# Redesigning a nanobody against a PilT domain protein, one candidate at a time

The target is a bacterial PilT protein domain protein, and the starting binder is a nanobody.

Target sequence: MESMIAIDTNIIVRFITKDDELQYQQSLELFKNKNIFIPDTVILECEWVLRFAYKFKPLEICQAFRKVFGLPNVYLTN

Starting binder sequence: QVQLVESGGGLVQAEGSLRLSCLVSGDIFLVIGMGWYRQAPGKQREFVARIYSGGVTNYADSVRGRFTISKDNSKKTLYLQMGSLQPEDTAVYYCRLYSFDDYWGQGTQVTVSS

Folding the sequences together gives this model.
Amino acid sequence: MESMIAIDTNIIVRFITKDDELQYQQSLELFKNKNIFIPDTVILECEWVLRFAYKFKPLEICQAFRKVFGLPNVYLTN
Amino acid sequence: QVQLVESGGGLVQAEGSLRLSCLVSGDIFLVIGMGWYRQAPGKQREFVARIYSGGVTNYADSVRGRFTISKDNSKKTLYLQMGSLQPEDTAVYYCRLYSFDDYWGQGTQVTVSS
């Protein structure tokens, strides 16, 4: 079975916003095929990016995070 | 069941204008944004414009300044106002809903004649 990988902010932002189709598809493949660890610092940076670069409201960011963190192969703790 | 239905396409002369609409129906848990794409005969589908739920917009360079994307959340409708149309804008235009799942409409034909 695949080992766990930690991902960075760019992967999550491309996955949520789809603003680059190639990078979105690459991110999608990671979320489908890997066990993913998302560090707390990456979560904070994603929230900042979505809020200030994309002007999402807090509720929209929470809803997007709920979907990503709810995936079966995504882990938020050590 | 989520459905996207485009309308407003047709035949228009060069330098003319059209307004496309995309009606969203069904229950959608999360809307990240919406966009317009187009596909000319023999070409790959290409990005035209998008609007995120926070209001941030992006345009392809080929349409910047001529097209305007907007939405009316109360009507669950996405719009594309197309001005200064050229024959190169001839394509099938598709609406896309950015959700956790990804939804596409069936398209509306826009034909720009000289």

The structures and the outcomes below are all computed, not measured: each effect comes from comparing how a structure prediction model scored the interfaces, so whether any of these designs really binds is unknown.

## 1. F100L

The first candidate carried one replacement in CDR3, F100L. If it is engineered into this binder, the target is predicted to find it a tighter partner, so L100 was carried forward. In the start, F100 lay against the target's F15, K67, V68 and L71. L100 kept only K67 and V68, while the binder's D102 came to rest on the target's K18. Leucine is still apolar, which suits V68, but the shorter contact list does not explain the gain.

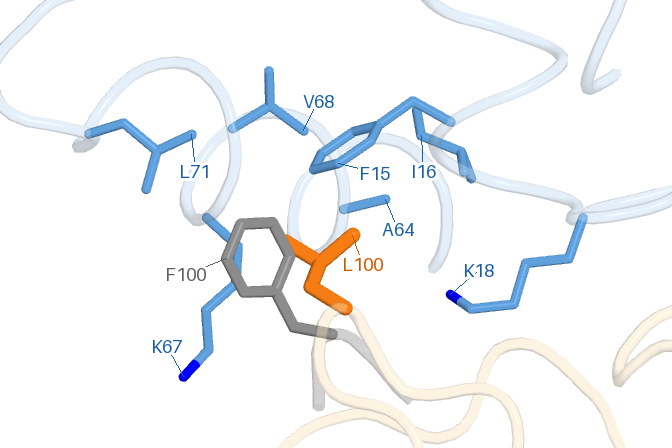
F100L in close-up, with the old side chain in gray, the new one in orange and target residues including F15, K67, V68 and L71 in blue. Here and below, any dashes link polar atoms that lie close in one sampled model; the text counts only contacts that most of the models share.

## 2. R50E

This candidate made one replacement in CDR2, R50E. The affinity it confers is predicted to trail far behind that of the running best, and the parent kept R50. There, R50's side chain hydrogen-bonded to the backbone of the target's K18 and rested on D19. The model gave no reliable placement for E50. A likely reason is charge: arginine attracts the target's acidic D19, whereas glutamate repels it.

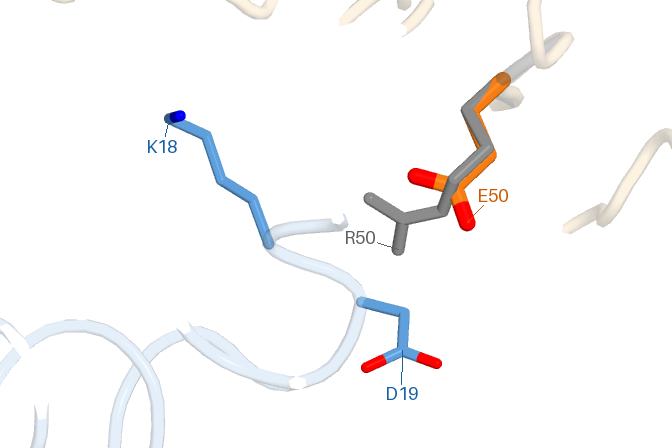
R50E laid onto the earlier design's pose, beside the target's K18 and D19.

## 3. F29S + L30I + L100F

Three replacements came together: F29S and L30I in CDR1, and L100F in CDR3. Modelled affinity after them stands below that of the running best, so none was kept. In the parent, F29 lay on the target's K67, L30 on Q63 and A64, and L100 on K67 and V68. The new side chains could not be placed with confidence, so the contacts cannot say which replacement did the harm.

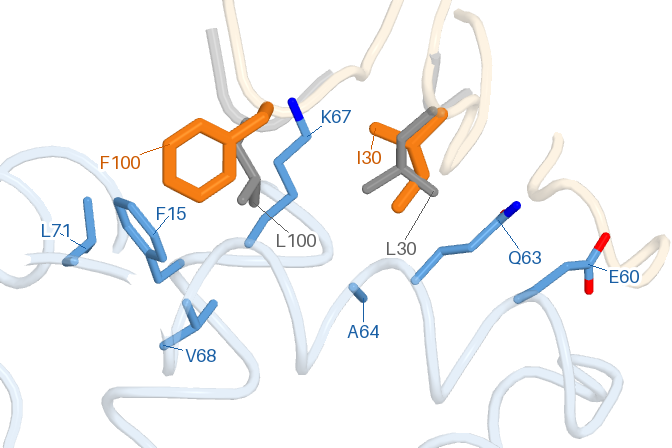
L100F and L30I in close-up, near the target's Q63, A64, K67 and V68.

## 4. Y52R + G54K + L100I

Here Y52R and G54K changed CDR2 while L100I changed CDR3. If the three are engineered into this binder, the target is expected to find it a far looser partner; the parent stayed. Y52 had hydrogen-bonded to the backbone of the target's T17 and lain against T17, Y54 and F56, while G54 only grazed the surface near K55. No dependable pose emerged. Arginine lacks tyrosine's aromatic ring, a plausible part of the loss, though three changes share the blame.

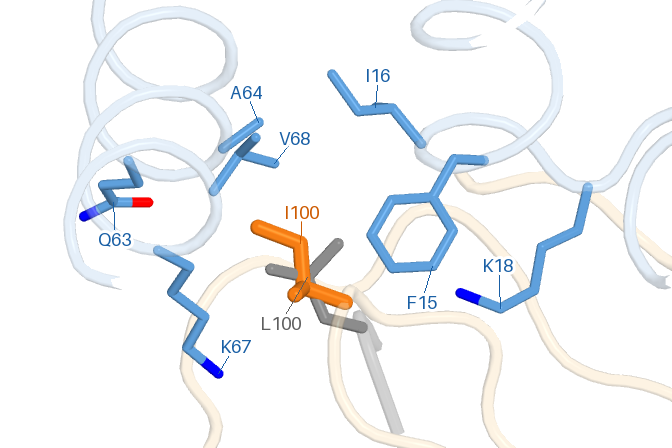
L100I in close-up, near the target's I16, K67 and V68.

## 5. Y52H + L100Y

This candidate joined Y52H in CDR2 to L100Y in CDR3. The affinity conferred by the pair is predicted to fall far short of the running best, and both were dropped. Y52 again stood to lose its hydrogen bond to the target's T17 backbone and its packing on T17, Y54 and F56. Histidine is aromatic too, but smaller and without tyrosine's hydroxyl, which may matter. With no trustworthy pose, the two effects cannot be separated.

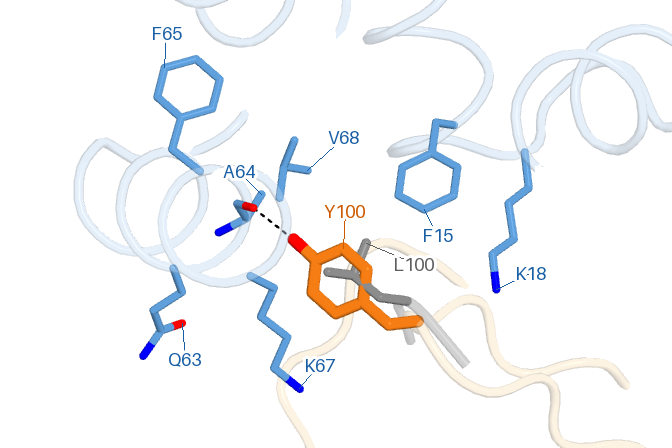
L100Y in close-up, near the target's F15, K67 and V68.

## 6. I32R + R50A + R96E

Three loops changed at once: I32R in CDR1, R50A in CDR2 and R96E in CDR3. Computed affinity after these replacements stands far below that of the running best, so the parent was unchanged. In it, I32 sat against the target's I16 and F56, R50 engaged K18 and D19, and R96 formed a salt bridge with E21. No pose was reliable, but glutamate at 96 would probably repel E21. The share of each replacement remains unknown.

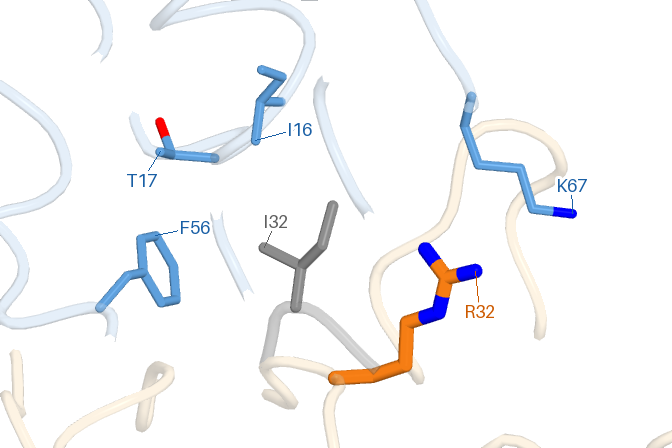
I32R laid onto the earlier design's pose, near the target's I16 and F56.

## 7. F29S + G33F + S99N

This candidate combined F29S and G33F in CDR1 with S99N in CDR3. If they are engineered into this binder, the target is predicted to find it a tighter partner, and all three were carried forward. S29 merely grazed the target's Q63, where F29 had lain on K67. F33 settled on K18, and N99 hydrogen-bonded to K67 through both backbone and side chain; S99's backbone had bonded to K18. D102 now formed a salt bridge with K18, while R96 lost its own with E21 and ended near the like-charged K18. The new polar and charged pairings may outweigh the losses, but the credit is shared.

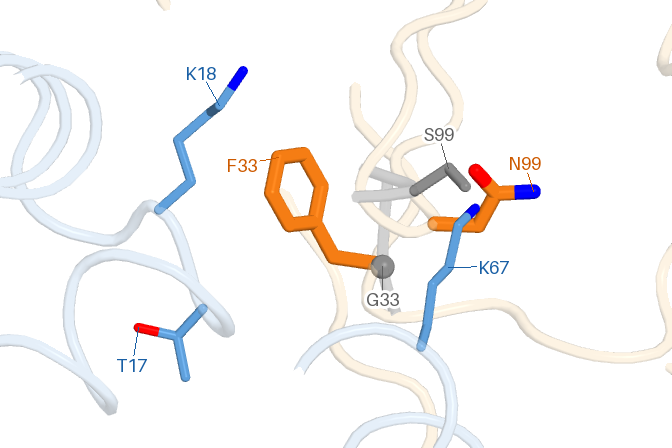
S99N and G33F in close-up, beside the target's T17, K18 and K67.

## 8. Y52V + G54R

Two CDR2 replacements arrived together, Y52V and G54R. The affinity they confer is predicted to trail far behind that of the running best, and neither was kept. Y52 still held the target's T17 backbone and packed on T17, Y54 and F56; G54 brushed Y54, K55 and F56. The model settled on no firm pose. Valine is apolar but cannot hydrogen-bond through its side chain as tyrosine does, a probable contributor.

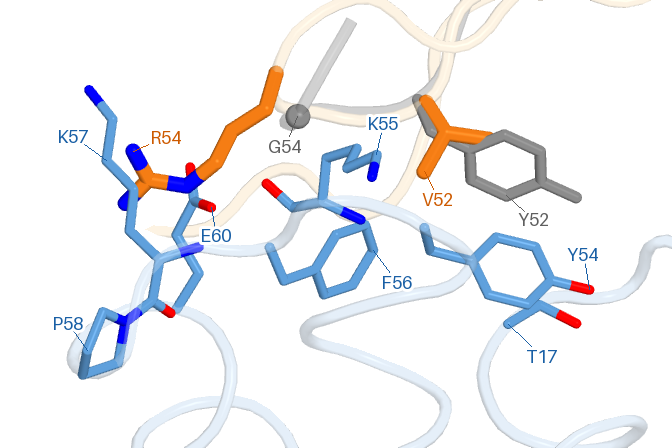
Y52V and G54R laid onto the earlier design's pose, near the target's T17, Y54, K55 and F56.

## 9. Y52W + D101P

This time Y52W in CDR2 was paired with D101P in CDR3. Modelled affinity after the pair stands far below that of the running best, so the parent kept Y52 and D101. D101 had formed a salt bridge with the target's K67, which uncharged proline cannot do. Tryptophan keeps an aromatic ring against T17, Y54 and F56, yet that did not rescue the candidate. The pose was too uncertain to divide the effect.

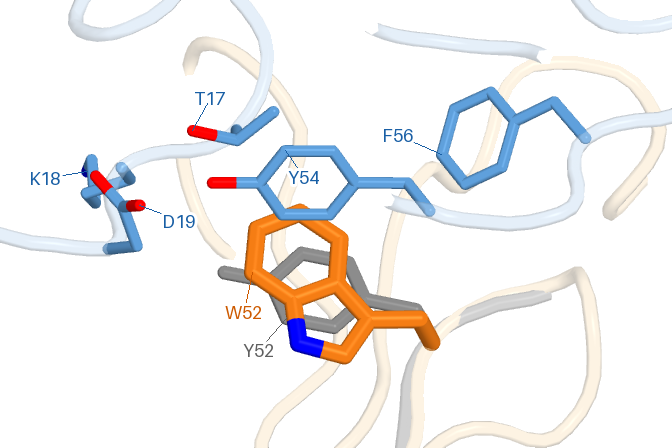
Y52W laid onto the earlier design's pose, near the target's T17, Y54 and F56.

## 10. L100Y

A single CDR3 replacement, L100Y, was tried in the current parent. If it is engineered into this binder, the target is expected to find it a looser partner, and L100 stayed. L100 had rested on the target's I16 and K67; Y100 kept only K67. Elsewhere, I32 lost I16 and F56, and Y98 lost its hydrogen bond to the backbone of F15, though R50 gained one to the backbone of D19. Tyrosine's polar hydroxyl probably suits this partly apolar patch less well.

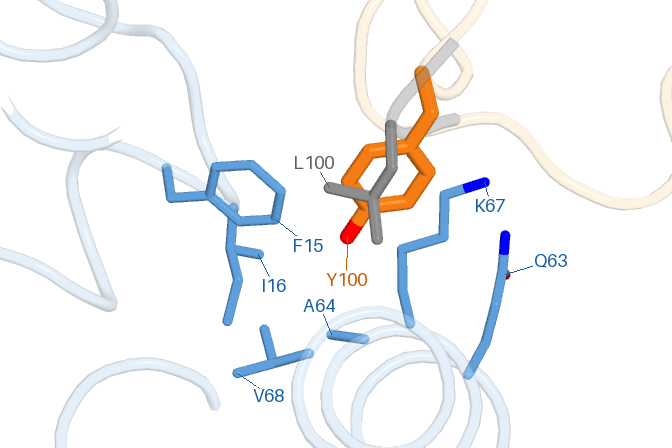
L100Y in close-up, near the target's I16, K67 and V68.

## 11. Y52N

One CDR2 replacement, Y52N, was made alone. The affinity it confers is predicted to trail that of the running best by a wide margin, so Y52 remained. With nothing else altered, the drop belongs to this position. Y52 had bonded to the target's T17 backbone and packed on T17, Y54 and F56; N52 had no confident placement. Asparagine is polar but has no aromatic ring, which probably leaves Y54 and F56 poorly covered.

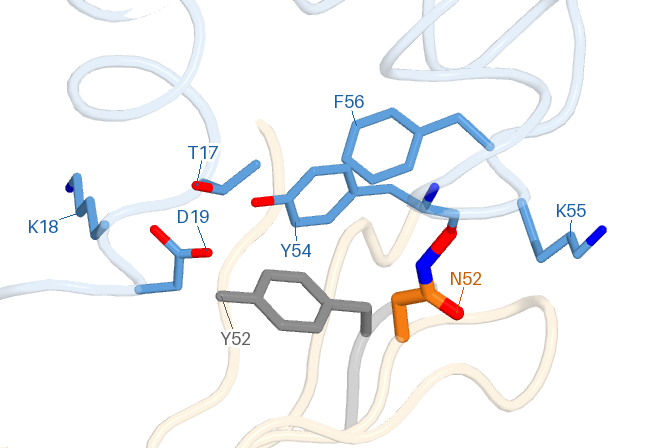
Y52N in close-up, near the target's T17, Y54 and F56.

## 12. L100F

The lone replacement here was L100F in CDR3. Predicted affinity after it stands above that of the running best, and F100 was carried forward. L100 had touched the target's I16 and K67; F100 reached F15, I16, A64, K67 and V68. R50 gained a hydrogen bond to the backbone of D19, while F33 left K18, and Y98 and N99 each lost a hydrogen bond. The larger apolar ring's broader cover is the likely benefit in this background.

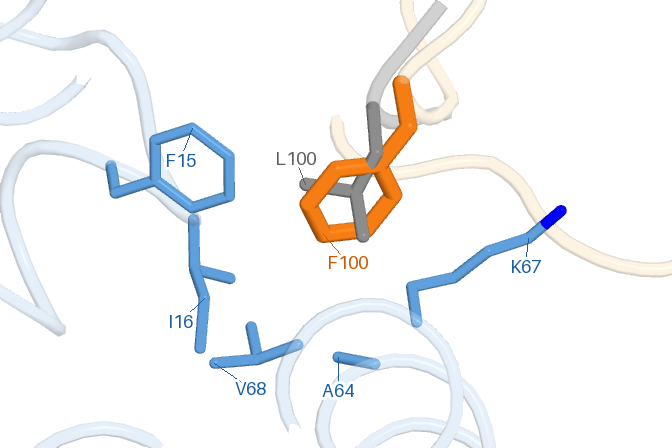
L100F in close-up, among the target's F15, I16, A64, K67 and V68.

## 13. L30I + V31G

Two neighbouring CDR1 residues changed, L30I and V31G. If both are engineered into this binder, the target is predicted to find it a far looser partner; the parent stayed. L30 had packed on the target's Q63 and K67, but I30 only skimmed Q63. Position 31 made no steady contact before or after. F33 regained K18, and R50 swapped the backbone of D19 for that of K18. Loss of L30's apolar packing may contribute, but the pair cannot be untangled.

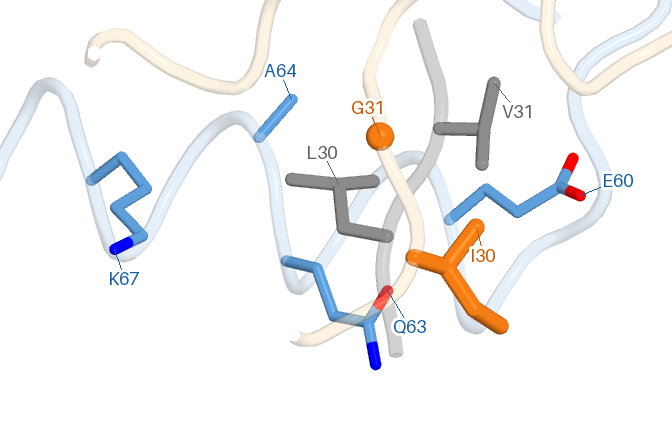
L30I and V31G in close-up, near the target's Q63, A64 and K67.

## 14. N99W

N99W was a single replacement in CDR3. The affinity it confers is predicted to trail far behind that of the running best, so N99 was retained. N99 had only brushed the target's K67, whereas W99 packed on Q63, A64 and K67. Meanwhile R50 lost its hydrogen bond to the backbone of D19. More contact did not mean a better prediction: tryptophan's bulk may disturb the fit, though the contacts alone do not settle it.

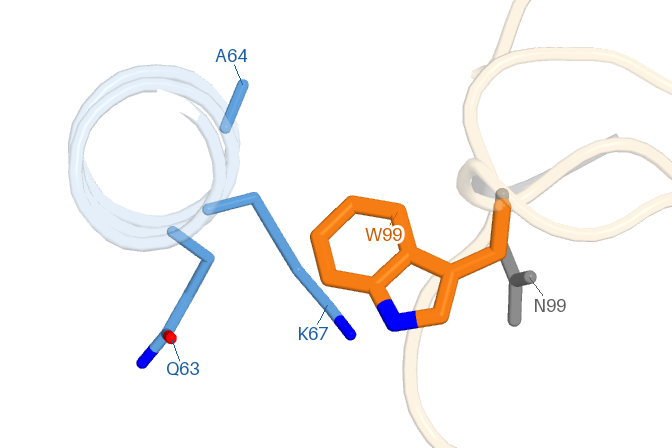
N99W in close-up, beside the target's Q63, A64 and K67.

## 15. I32G + V56T + F100Y

One replacement fell in each loop: I32G in CDR1, V56T in CDR2 and F100Y in CDR3. Computed affinity after the trio stands far below that of the running best, and the parent was kept. I32 had packed on the target's I16 and F56, V56 on Y54 and K55, and F100 on a patch running from F15 to V68. All three changes remove apolar character or add polarity, a plausible common fault. Without a reliable pose, none can be singled out.

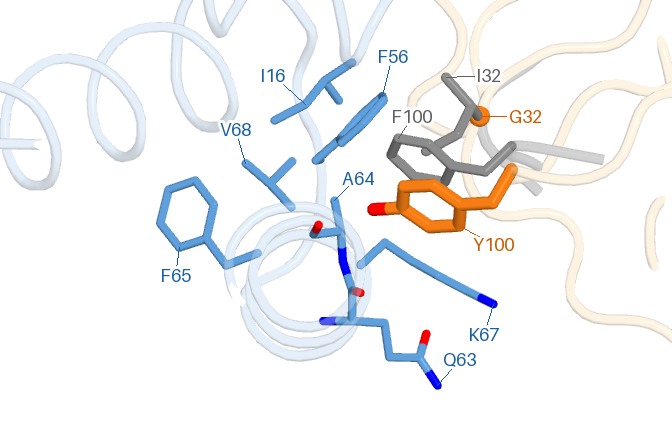
F100Y and I32G laid onto the earlier design's pose, near the target's I16, F56, K67 and V68.

## 16. I32A + Y98S + F100W

This candidate put I32A in CDR1 alongside Y98S and F100W in CDR3. If they are engineered into this binder, the target is expected to find it a much looser partner, and none was kept. I32 had covered the target's I16 and F56, Y98 had lain on K18, and F100 had spanned F15, I16, A64, K67 and V68. Alanine and serine are smaller and probably cover less, but no firm pose shows how the loss divides.

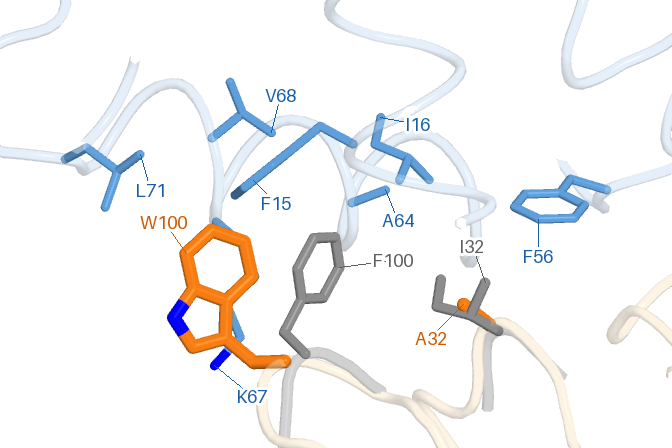
F100W and I32A in close-up, near the target's F15, I16, F56 and V68.

## 17. S29N + F33Y + N58L

S29N and F33Y in CDR1 were joined by N58L in CDR2. The affinity conferred by the three is predicted to lag far behind that of the running best, so the parent held. Yet contacts increased: N29's backbone hydrogen-bonded to the target's Q63, Y33 packed on K18 where F33 had only grazed it, and I32 added T17. Position 58 touched nothing steadily either way. These contacts do not explain the drop.

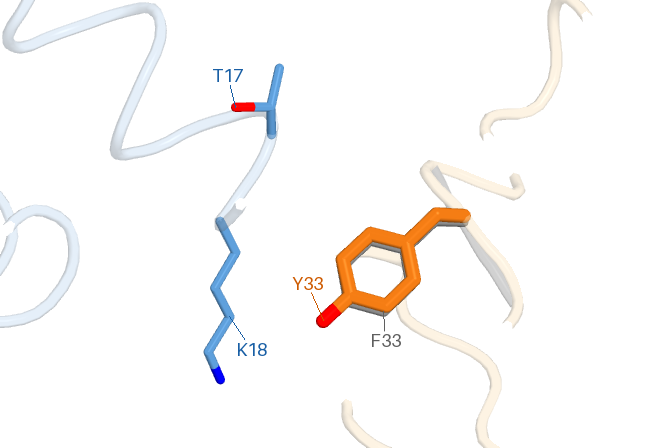
F33Y in close-up, beside the target's T17 and K18.

## 18. R96N + F100L

Two CDR3 replacements were made together, R96N and F100L. Predicted affinity after them stands above that of the running best, and both were carried forward. R96 had sat near the target's like-charged K18; N96 made no steady contact. L100 kept I16, K67 and V68 but gave up F15 and A64. L30 gained A64, F33 packed on K18, and R50 moved from the backbone of D19 to that of K18. Relief of charge repulsion is a reasonable inference, though the credit is joint.

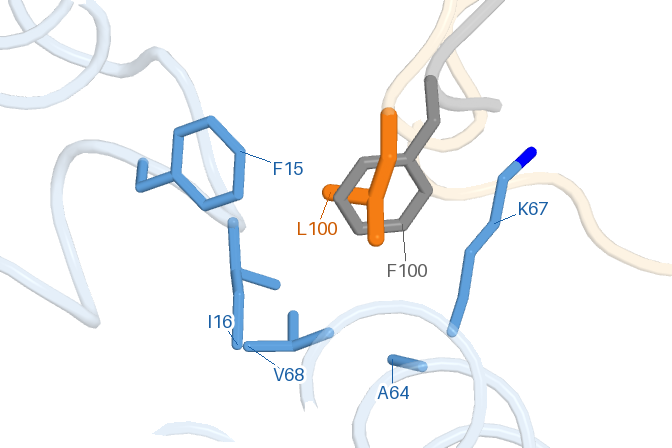
F100L in close-up, near the target's F15, I16, A64, K67 and V68.

## 19. L30F + I32V + D102T

L30F and I32V in CDR1 came with D102T in CDR3. If all three are engineered into this binder, the target is predicted to find it a looser partner, and the parent stood. F30 added the target's K67 to Q63 and A64, but V32 kept F56 and lost I16. D102's salt bridge with K18 became a hydrogen bond from T102, and R50 lost its bond to the K18 backbone. Losing the opposite charge at 102 may hurt, but the effects are mixed.

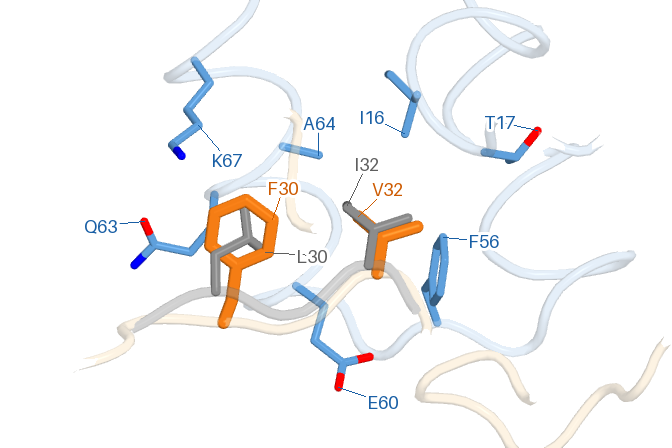
L30F and I32V in close-up, near the target's I16, F56, Q63, A64 and K67.

## The final design

The overall best is the product of candidate 18. It differs from the start by F29S, G33F, R96N, S99N and F100L, and is predicted to bind far more tightly than the start.

Final binder sequence: QVQLVESGGGLVQAEGSLRLSCLVSGDISLVIFMGWYRQAPGKQREFVARIYSGGVTNYADSVRGRFTISKDNSKKTLYLQMGSLQPEDTAVYYCNLYNLDDYWGQGTQVTVSS

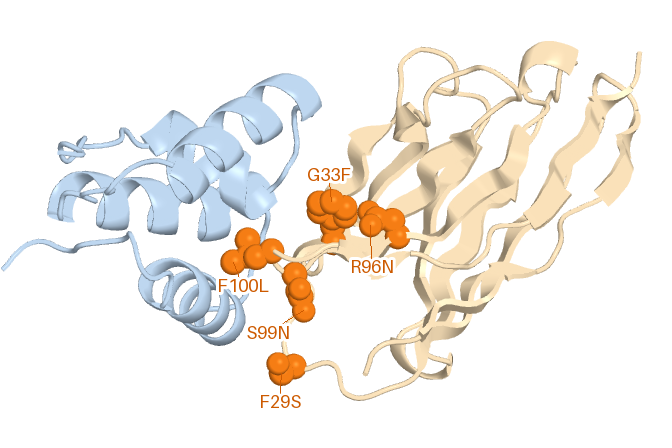
The whole final complex, with the target in pale blue, the binder in pale orange and the side chains that differ from the start as orange spheres.

## What this target wants from a binder

The predictions favor Y52 most clearly. It pairs a hydrogen bond to the target's T17 backbone with packing on T17, Y54 and F56. All five substitutes fared far worse; only asparagine was tested alone.

They also favor arginine at 50, facing K18 and D19, and warn against glutamate there. At 100, an apolar leucine or phenylalanine suits the patch around I16, K67 and V68. Which is better depended on the background, and tyrosine alone did worse.

Apolar L30 and I32 look worth keeping near Q63, A64, I16 and F56, though their substitutes were always tested in company. N99 pairs with K67 in the final model, and tryptophan there did far worse. F33 arrived in a successful group, so its own value is unproven.

Charge matters around the target's lysines. D101 and D102 form salt bridges with K67 and K18, and candidates that lost either acid did worse, again alongside other changes. Near K18, uncharged N96 came with a gain, while glutamate at 96 appeared in a poor combination. The broad advice is to keep Y52 and R50, cover the apolar patches without forcing in bulk or polarity, and place acids, not more positive charge, opposite K18 and K67.